Engineer: What surface does the binder cover?

Analyst: A partly hydrophobic patch, mostly loops with charged residues around them, on a tyrosine specific protein phosphatases domain-containing protein from Chloroflexota. All structures and outcomes here are computed predictions, untested by experiment.

Engineer: The target sequence is: MTLTHIPLGAPGQVYRSPMPFSRFDANGRLLKAYQDAGVQVVVMLSSDAEGLERAGKDLRKAYAAAGMQVIYFPIEDFGVPGDLKGLNEALNAAIAQALTGKHLAVHCLAGLGRTGMFLALMARRLLRVNGRRAIEYVREYLPGAVQTEEQTQLVIEDRG

The starting 69-residue minibinder is: QRVSKERRREFAELIIEQMIDVLEEMIKFFIEIEKNGESLGDPKNRRKLERLIRRLQRLIKTLERAIAQ

Modelled complex:
């Protein structure tokens, strides 16, 4: 199971996935699945260095070649962002794209920890629920979403 | 809409794959410090091992949560 739809109530569909071409994309077909699903925007929560190491590719170049825009906001694996202003800018950009009807894919490496946190933050804003409910909601579609206590606290304490 | 039992099993397998990935990183780490003539007496190496152990602990908790639903 690679591409997962997370219903967030926007006209644009929001998907979760692992990193394309990584060990978590065992058949190497996830980027084609993005194309088949009509994904136009990729929220990339892994760094370029992580993508080169784990997927063997310049992922942003691959997404651009496939006609996809990239919202680039790298977060350390098992971590939280230190730049909350940058986090809010990435969330606002992703939400704006979804509200205009563009389909999005959000990924990190496995697509559970950092991706789950980002999706829960999107859920807070789009579904107008508190952080605890947002985490529970995302986990209804993505078991294992949000994998550290620090990620949980960031979602709960978000004021955005 | 709740995920099916089959989908839950698939995500449990994904979390196990994350654990295997961390274990492989630990193996590479020990090979690299031996190759460089270093040891766990070096605080930077000890801190890296502690981070990897914490990641496994978090993944175990994640797995428990995913299968309890």
């Amino acid at each position: 199971m690679t591409l997962t739809h997370i219903p967030l109530g926007a006209p644009g569909q929001v998907y979760r996935s692992p990193m394309p071409f990584s060990r978590f994309d065992a058949n190497g077909r996830l980027l084609k699945a993005y194309q088949d699903a009509g994904v136009q925007v990729v929220v990339m929560l892994s760094s370029d260095a992580e993508g080169l190491e784990r997927a063997g590719k310049d992922l942003r170049k691959a997404y651009a070649a496939a006609g996809m825009q990239v919202i680039y906001f790298p977060i350390e694996d098992f971590g939280v962002p230190g730049d909350l202003k940058g986090l809010n800018e990435a969330l606002n950009a992703a939400i704006a794209q979804a509200l205009t009807g563009k389909h999005l894919a959000v990924h990190c490496l496995a697509g559970l920890g950092r991706t789950g946190m980002f999706l829960a933050l999107m859920a807070r804003r789009l579904l107008r629920v508190n952080g605890r409910r947002a985490i529970e909601y995302v986990r209804e579609y993505l078991p294992g979403a949000v994998q550290t206590e620090e990620q949980t606290q960031l979602v709960i304490e978000d004021r955005g | 809409q709740r995920v099916s039992k089959e989908r839950r099993r698939e995500f449990a397998e994904l979390i196990i794959e994350q654990m295997i990935d961390v274990l492989e990183e630990m193996i590479k780490f020990f090979i690299e410090i031996e190759k460089n003539g270093e040891s766990l007496g070096d605080p930077k190496n000890r801190r890296k091992l502690e981070r990897l152990i914490r990641r496994l602990q978090r993944l175990i908790k994640t797995l428990e949560r995913a299968i309890a639903q």

How do they meet?

Analyst: The binder's first helix lies against target M1, R23, F24 and L112, and its second against F78 and the stretch from P143 to E150. Its N-terminal loop reaches target Y141.

Engineer: What do the binder substitutions R2K, E17F, T62N and A66P do?

Analyst: Predicted binding is reduced, so the start remains the reference, our best design so far. K2 gains a salt bridge to target E140, but F17 gives up one to R23. N62 hydrogen-bonds to the backbone of target Q147, and P66 still touches P143, though proline may strain the helix. No single cause is isolated.

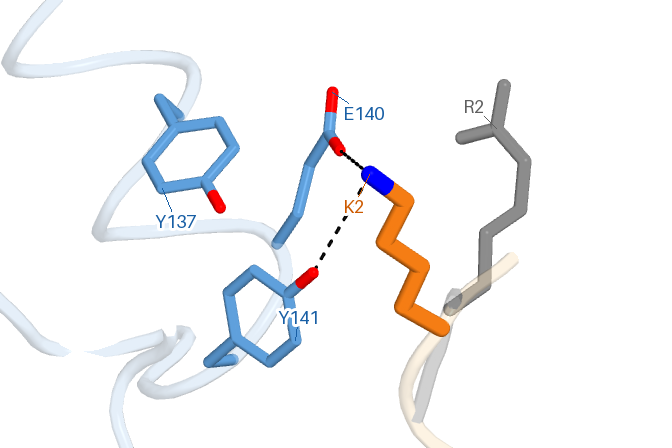
R2K beside target Y137, E140 and Y141, with the old side chain gray, the new one orange and target residues blue. Only one of the repeated predictions is pictured each time, with dashes for its possible hydrogen bonds; the description keeps to bonds found in a majority of the models.

Engineer: And K61R, in the second helix?

Analyst: Predicted binding is essentially unchanged. The salt bridge to target E149 disappears with nothing in its place, suggesting that it contributes little.

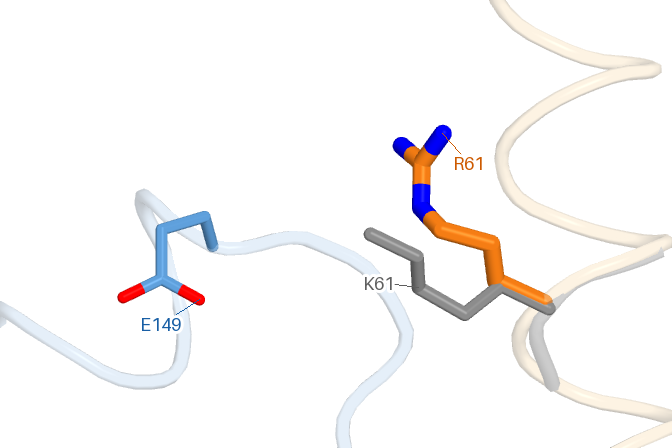
K61R with target E149.

Engineer: What about V3A, I15T, R55Q and T62N?

Analyst: This variant underperforms badly in silico. It cannot be placed reliably, so its contacts are unknown. In the reference, V3 rests against target Y141 and P143, and I15 grazes L112; shrinking both may remove hydrophobic support.

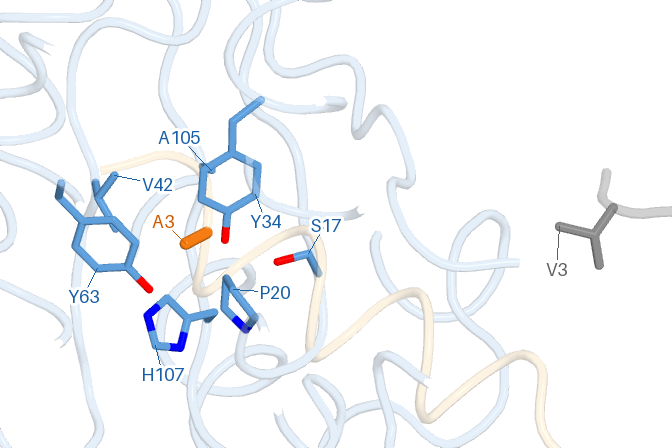
V3A, with the variant overlaid on the reference pose and target residues including S17, P20 and Y34.

Engineer: How does R58I fare?

Analyst: Predicted binding is improved, and this becomes the reference. On the second helix, arginine touches target T148 and pairs with E150. Isoleucine gives up that salt bridge but sits against F78, Q147 and T148, so a branched hydrophobic side chain appears to suit the spot better.

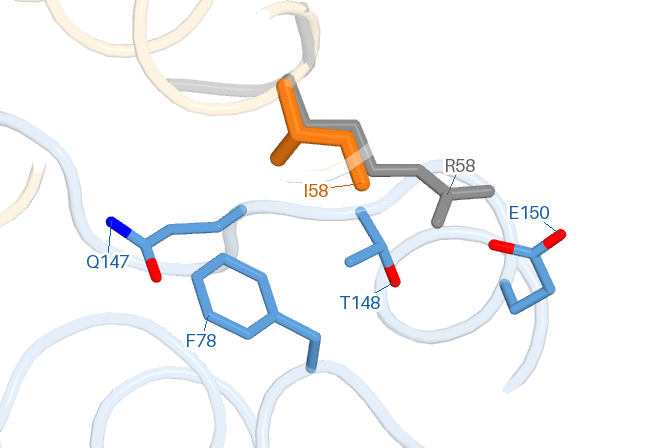
R58I among target F78, Q147, T148 and E150.

Engineer: What happens with Q1H, V3Q, R7Q and I15K?

Analyst: They are computed to be strongly unfavorable together. Q7 loses arginine's hydrogen bond to target T4, and K15 only skims L112, against which isoleucine nestles. Binder F11 also loses L112. A charge beside that leucine may be costly, though the other substitutions could contribute.

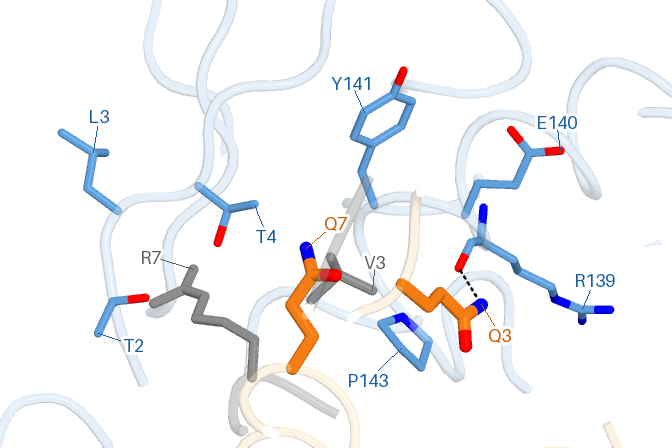
V3Q and R7Q near target T4, R139, E140, Y141 and P143.

Engineer: And R2L, E10M, D21Y and E24P?

Analyst: Predicted binding is greatly reduced. Y21 still touches target R23 and R54 but cannot replace aspartate's salt bridges to them, and P24 removes another to R23. Lost charge pairing and a proline within the first helix are both plausible causes.

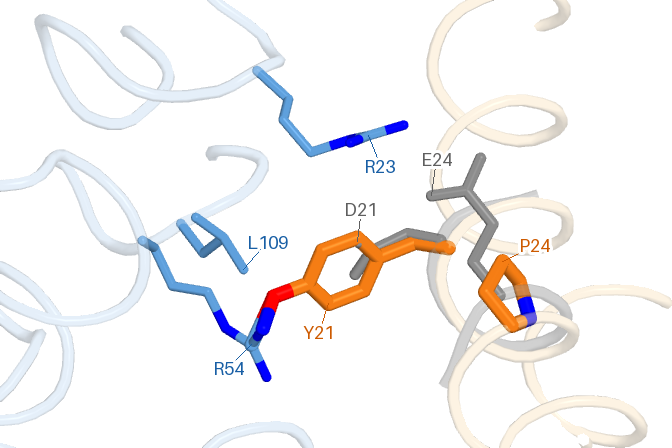
D21Y and E24P with target R23, R54 and L109.

Engineer: What does R2P do?

Analyst: It makes no appreciable difference in silico. Either residue only brushes target E140 and Y141, and the terminal loop probably accommodates proline easily.

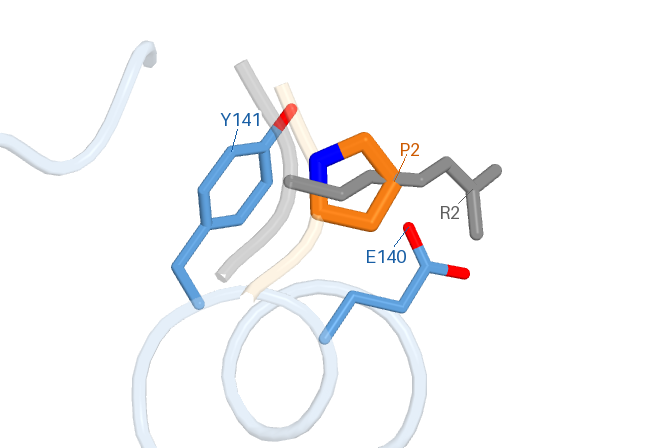
R2P beside target E140 and Y141.

Engineer: How about A12Q, E25R, T62N and A66V?

Analyst: This variant outperforms the reference in silico and replaces it, keeping I58. Binder position 25, previously out of contact, forms a salt bridge to target E53, despite lying near positive R54. N62 trades contact with target G144 for a hydrogen bond to Q147. V66 keeps target P143, while Q12 stays off the interface. Credit cannot be divided, and T62N also occurs in two underperforming variants.

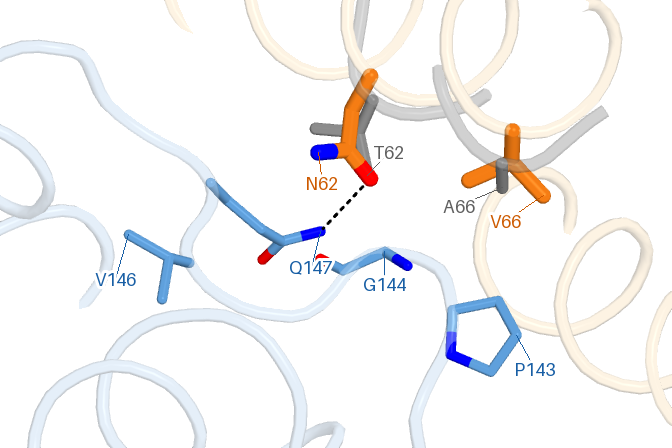
T62N and A66V with target P143, G144, V146 and Q147.

Engineer: What comes of Q18V, R54H, L59F and N62R?

Analyst: Predicted binding is sharply reduced. Binder positions 18 and 62 both lose their hydrogen bonds to target Q147, and V18 no longer reaches A110. F59 meets target F78 as leucine does. I infer that Q147 favors well-placed polar partners on both helices.

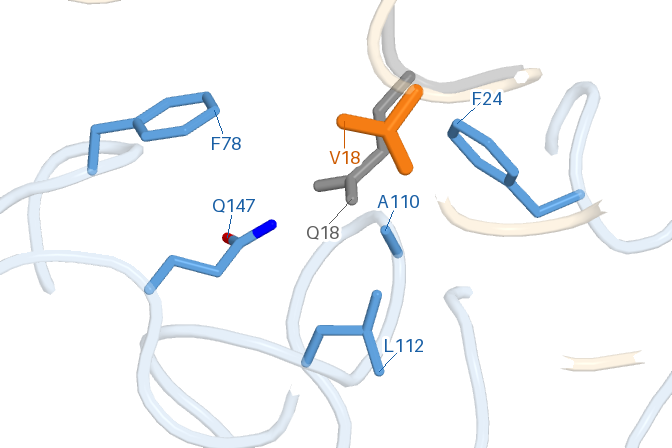
Q18V among target F24, F78, A110, L112 and Q147.

Engineer: And Q1Y, V3A, F11M and D21H?

Analyst: The combination is computed to be unfavorable. Binder positions 1 and 3 let go of target Y141, and M11 keeps L142 and P143 but loses M1 and L112. H21 offers target R23 a hydrogen bond in place of aspartate's salt bridges. Poorer packing and weaker charge pairing could both matter.

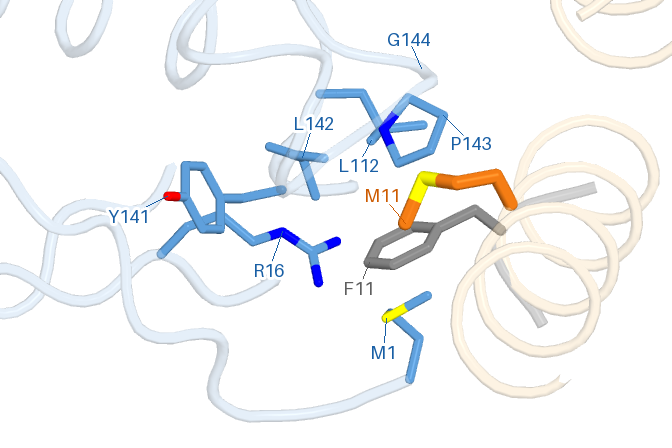
F11M with target M1, L112, L142 and P143.

Engineer: What about E10D?

Analyst: Predicted binding holds about level. The shorter acid on the first helix only grazes target M1, so glutamate's closer contact seems dispensable.

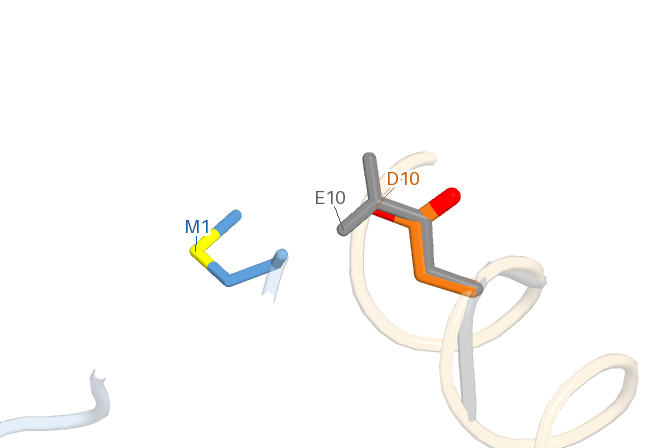
E10D beside target M1.

Engineer: And R55Q alone?

Analyst: It is computed to be roughly neutral. Glutamine loses the hydrogen bond to the backbone of target D77 but still leans on F78, which may be enough. Binder R25's salt bridge to target E53 also goes, so that pairing does not look essential.

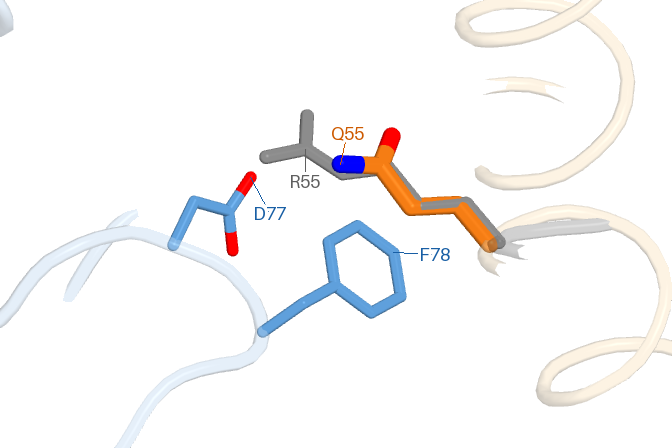
R55Q with target D77 and F78.

Engineer: How does I20K do?

Analyst: Predicted binding is effectively unchanged. Both side chains make only glancing contact with target R23, consistent with a peripheral position on the first helix.

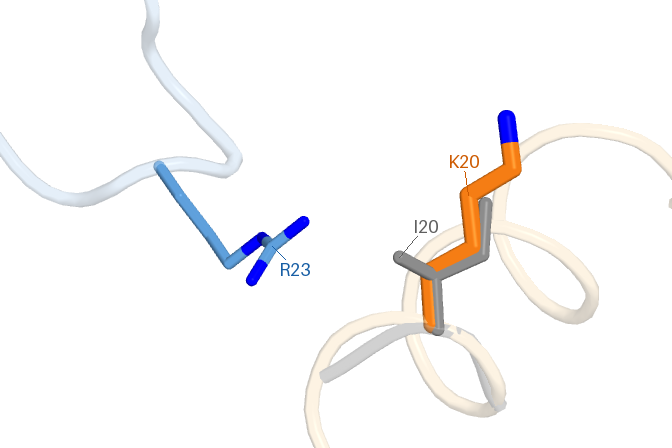
I20K near target R23.

Engineer: What about E10L, I15T, D21S and R55A?

Analyst: The variant underperforms by a wide margin in silico. Its placement is too uncertain to read contacts from. Serine lacks the charge that pairs with target R23 and R54, and alanine offers F78 little surface, but these are only possible explanations.

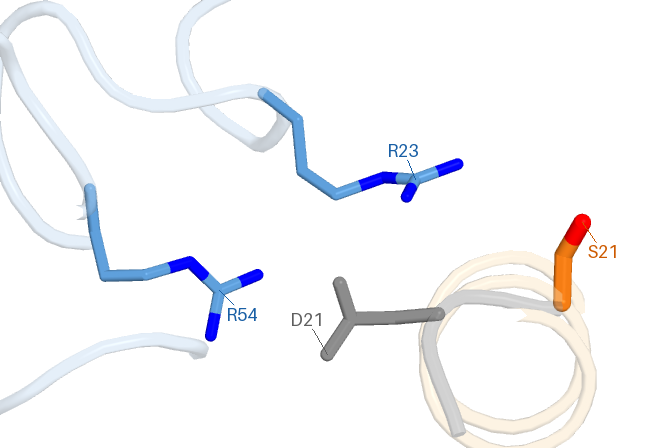
D21S with target R23 and R54, the variant overlaid on the reference pose.

Engineer: And Q1S, F11Y, R51K and R55Q?

Analyst: Predicted binding is about the same, so the reference stays. Y11 preserves phenylalanine's contacts with target M1, L112, L142 and P143 and adds a hydrogen bond to T4, suggesting that either ring fits. S1 loses target Y141, Q55 keeps F78, and position 51 remains out of contact.

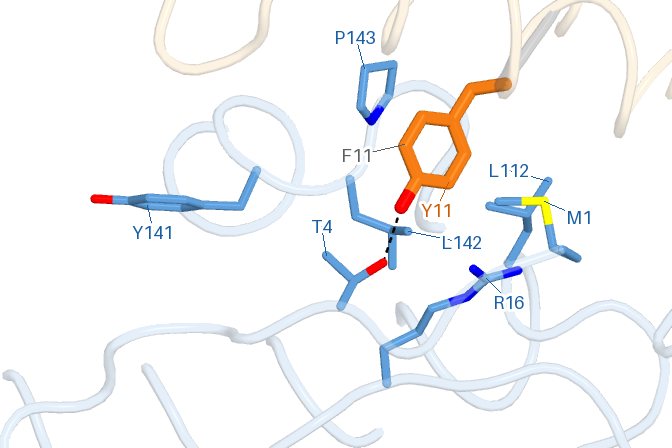
F11Y among target M1, T4, L112, L142 and P143.

Engineer: What do R8K, F11I, Q18Y and E24Q do?

Analyst: They reduce predicted binding. I11 loses target M1 and L142, and Q24 turns a salt bridge with R23 into a hydrogen bond. Y18 newly reaches target F78, L109 and D77 but forfeits the hydrogen bond to Q147. The added contacts apparently do not make up for the combined losses.

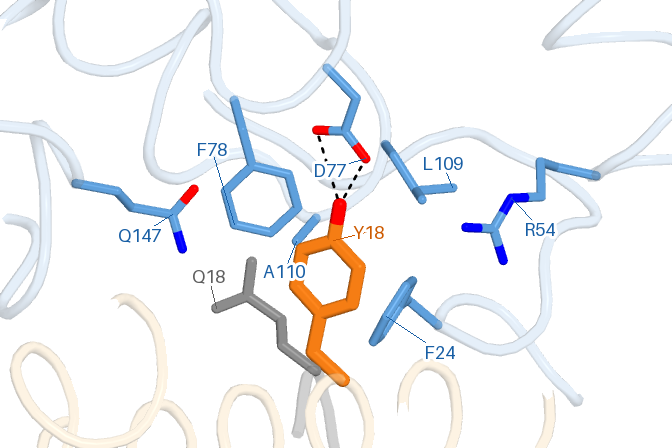
Q18Y with target F24, D77, F78, L109, A110 and Q147.

Engineer: How about R8H?

Analyst: It performs much like the reference in silico. On the first helix, histidine settles against target P143, which arginine only brushes, without evident benefit.

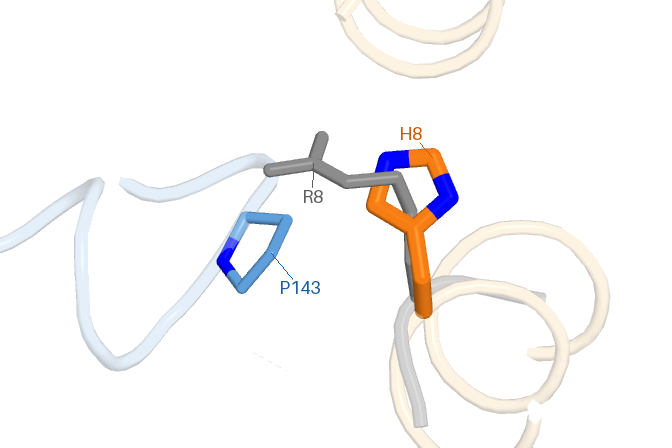
R8H beside target P143.

Engineer: And R7L, I15E, E17R and R65Y?

Analyst: This set is computed to be highly unfavorable. No dependable pose emerges, so explanations are tentative. R17 would face target R23 with a like charge, E15 would put an acid near L112, and L7 cannot keep arginine's hydrogen bond to T4. Any benefit of removing binder R65's charge beside target R139 is hidden.

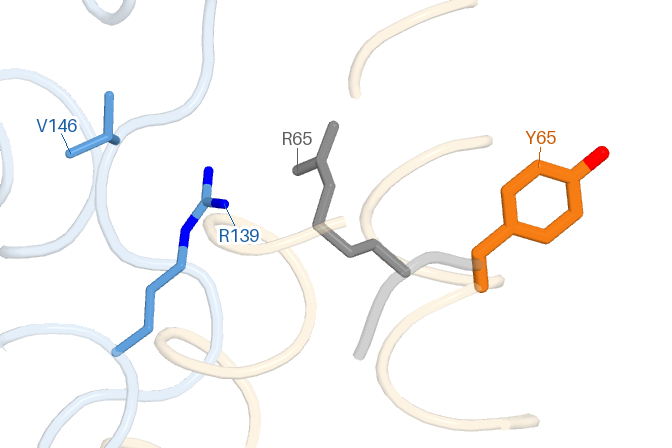
R65Y with target R139 and V146, the variant overlaid on the reference pose.

Engineer: Which design is best overall?

Analyst: The one carrying A12Q, E25R, R58I, T62N and A66V, which outperforms the start in silico and has a confidently predicted interface: QRVSKERRREFQELIIEQMIDVLERMIKFFIEIEKNGESLGDPKNRRKLERLIRRLQILIKNLERVIAQ

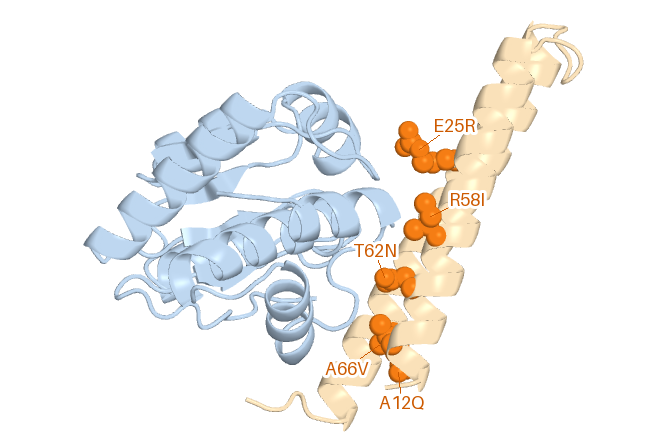
The final complex, with the target pale blue, the binder pale orange and side chains that differ from the start as orange spheres.

Engineer: What does this target want from a binder?

Analyst: The predictions favor hydrophobic coverage with matched polar partners. The clearest gain is isoleucine at binder position 58, joining L59 against target F78. Binder position 11 seems to need an aromatic ring spanning target M1, L112, L142 and P143, supported by binder L14, with V3 and V66 on target P143.

They also favor amides at binder positions 18 and 62 to hydrogen-bond with target Q147, and acids at 17, 21 and 24 facing target R23, with D21 also reaching R54. Binder positions 2, 8, 10, 20, 55 and 61 tolerate the single substitutions tried.

They argue against removing those acids or amides, shrinking the aromatic side chain, putting proline in the helices, or making binder I15 polar or charged. These cautions come from combined substitutions, so each remains an inference.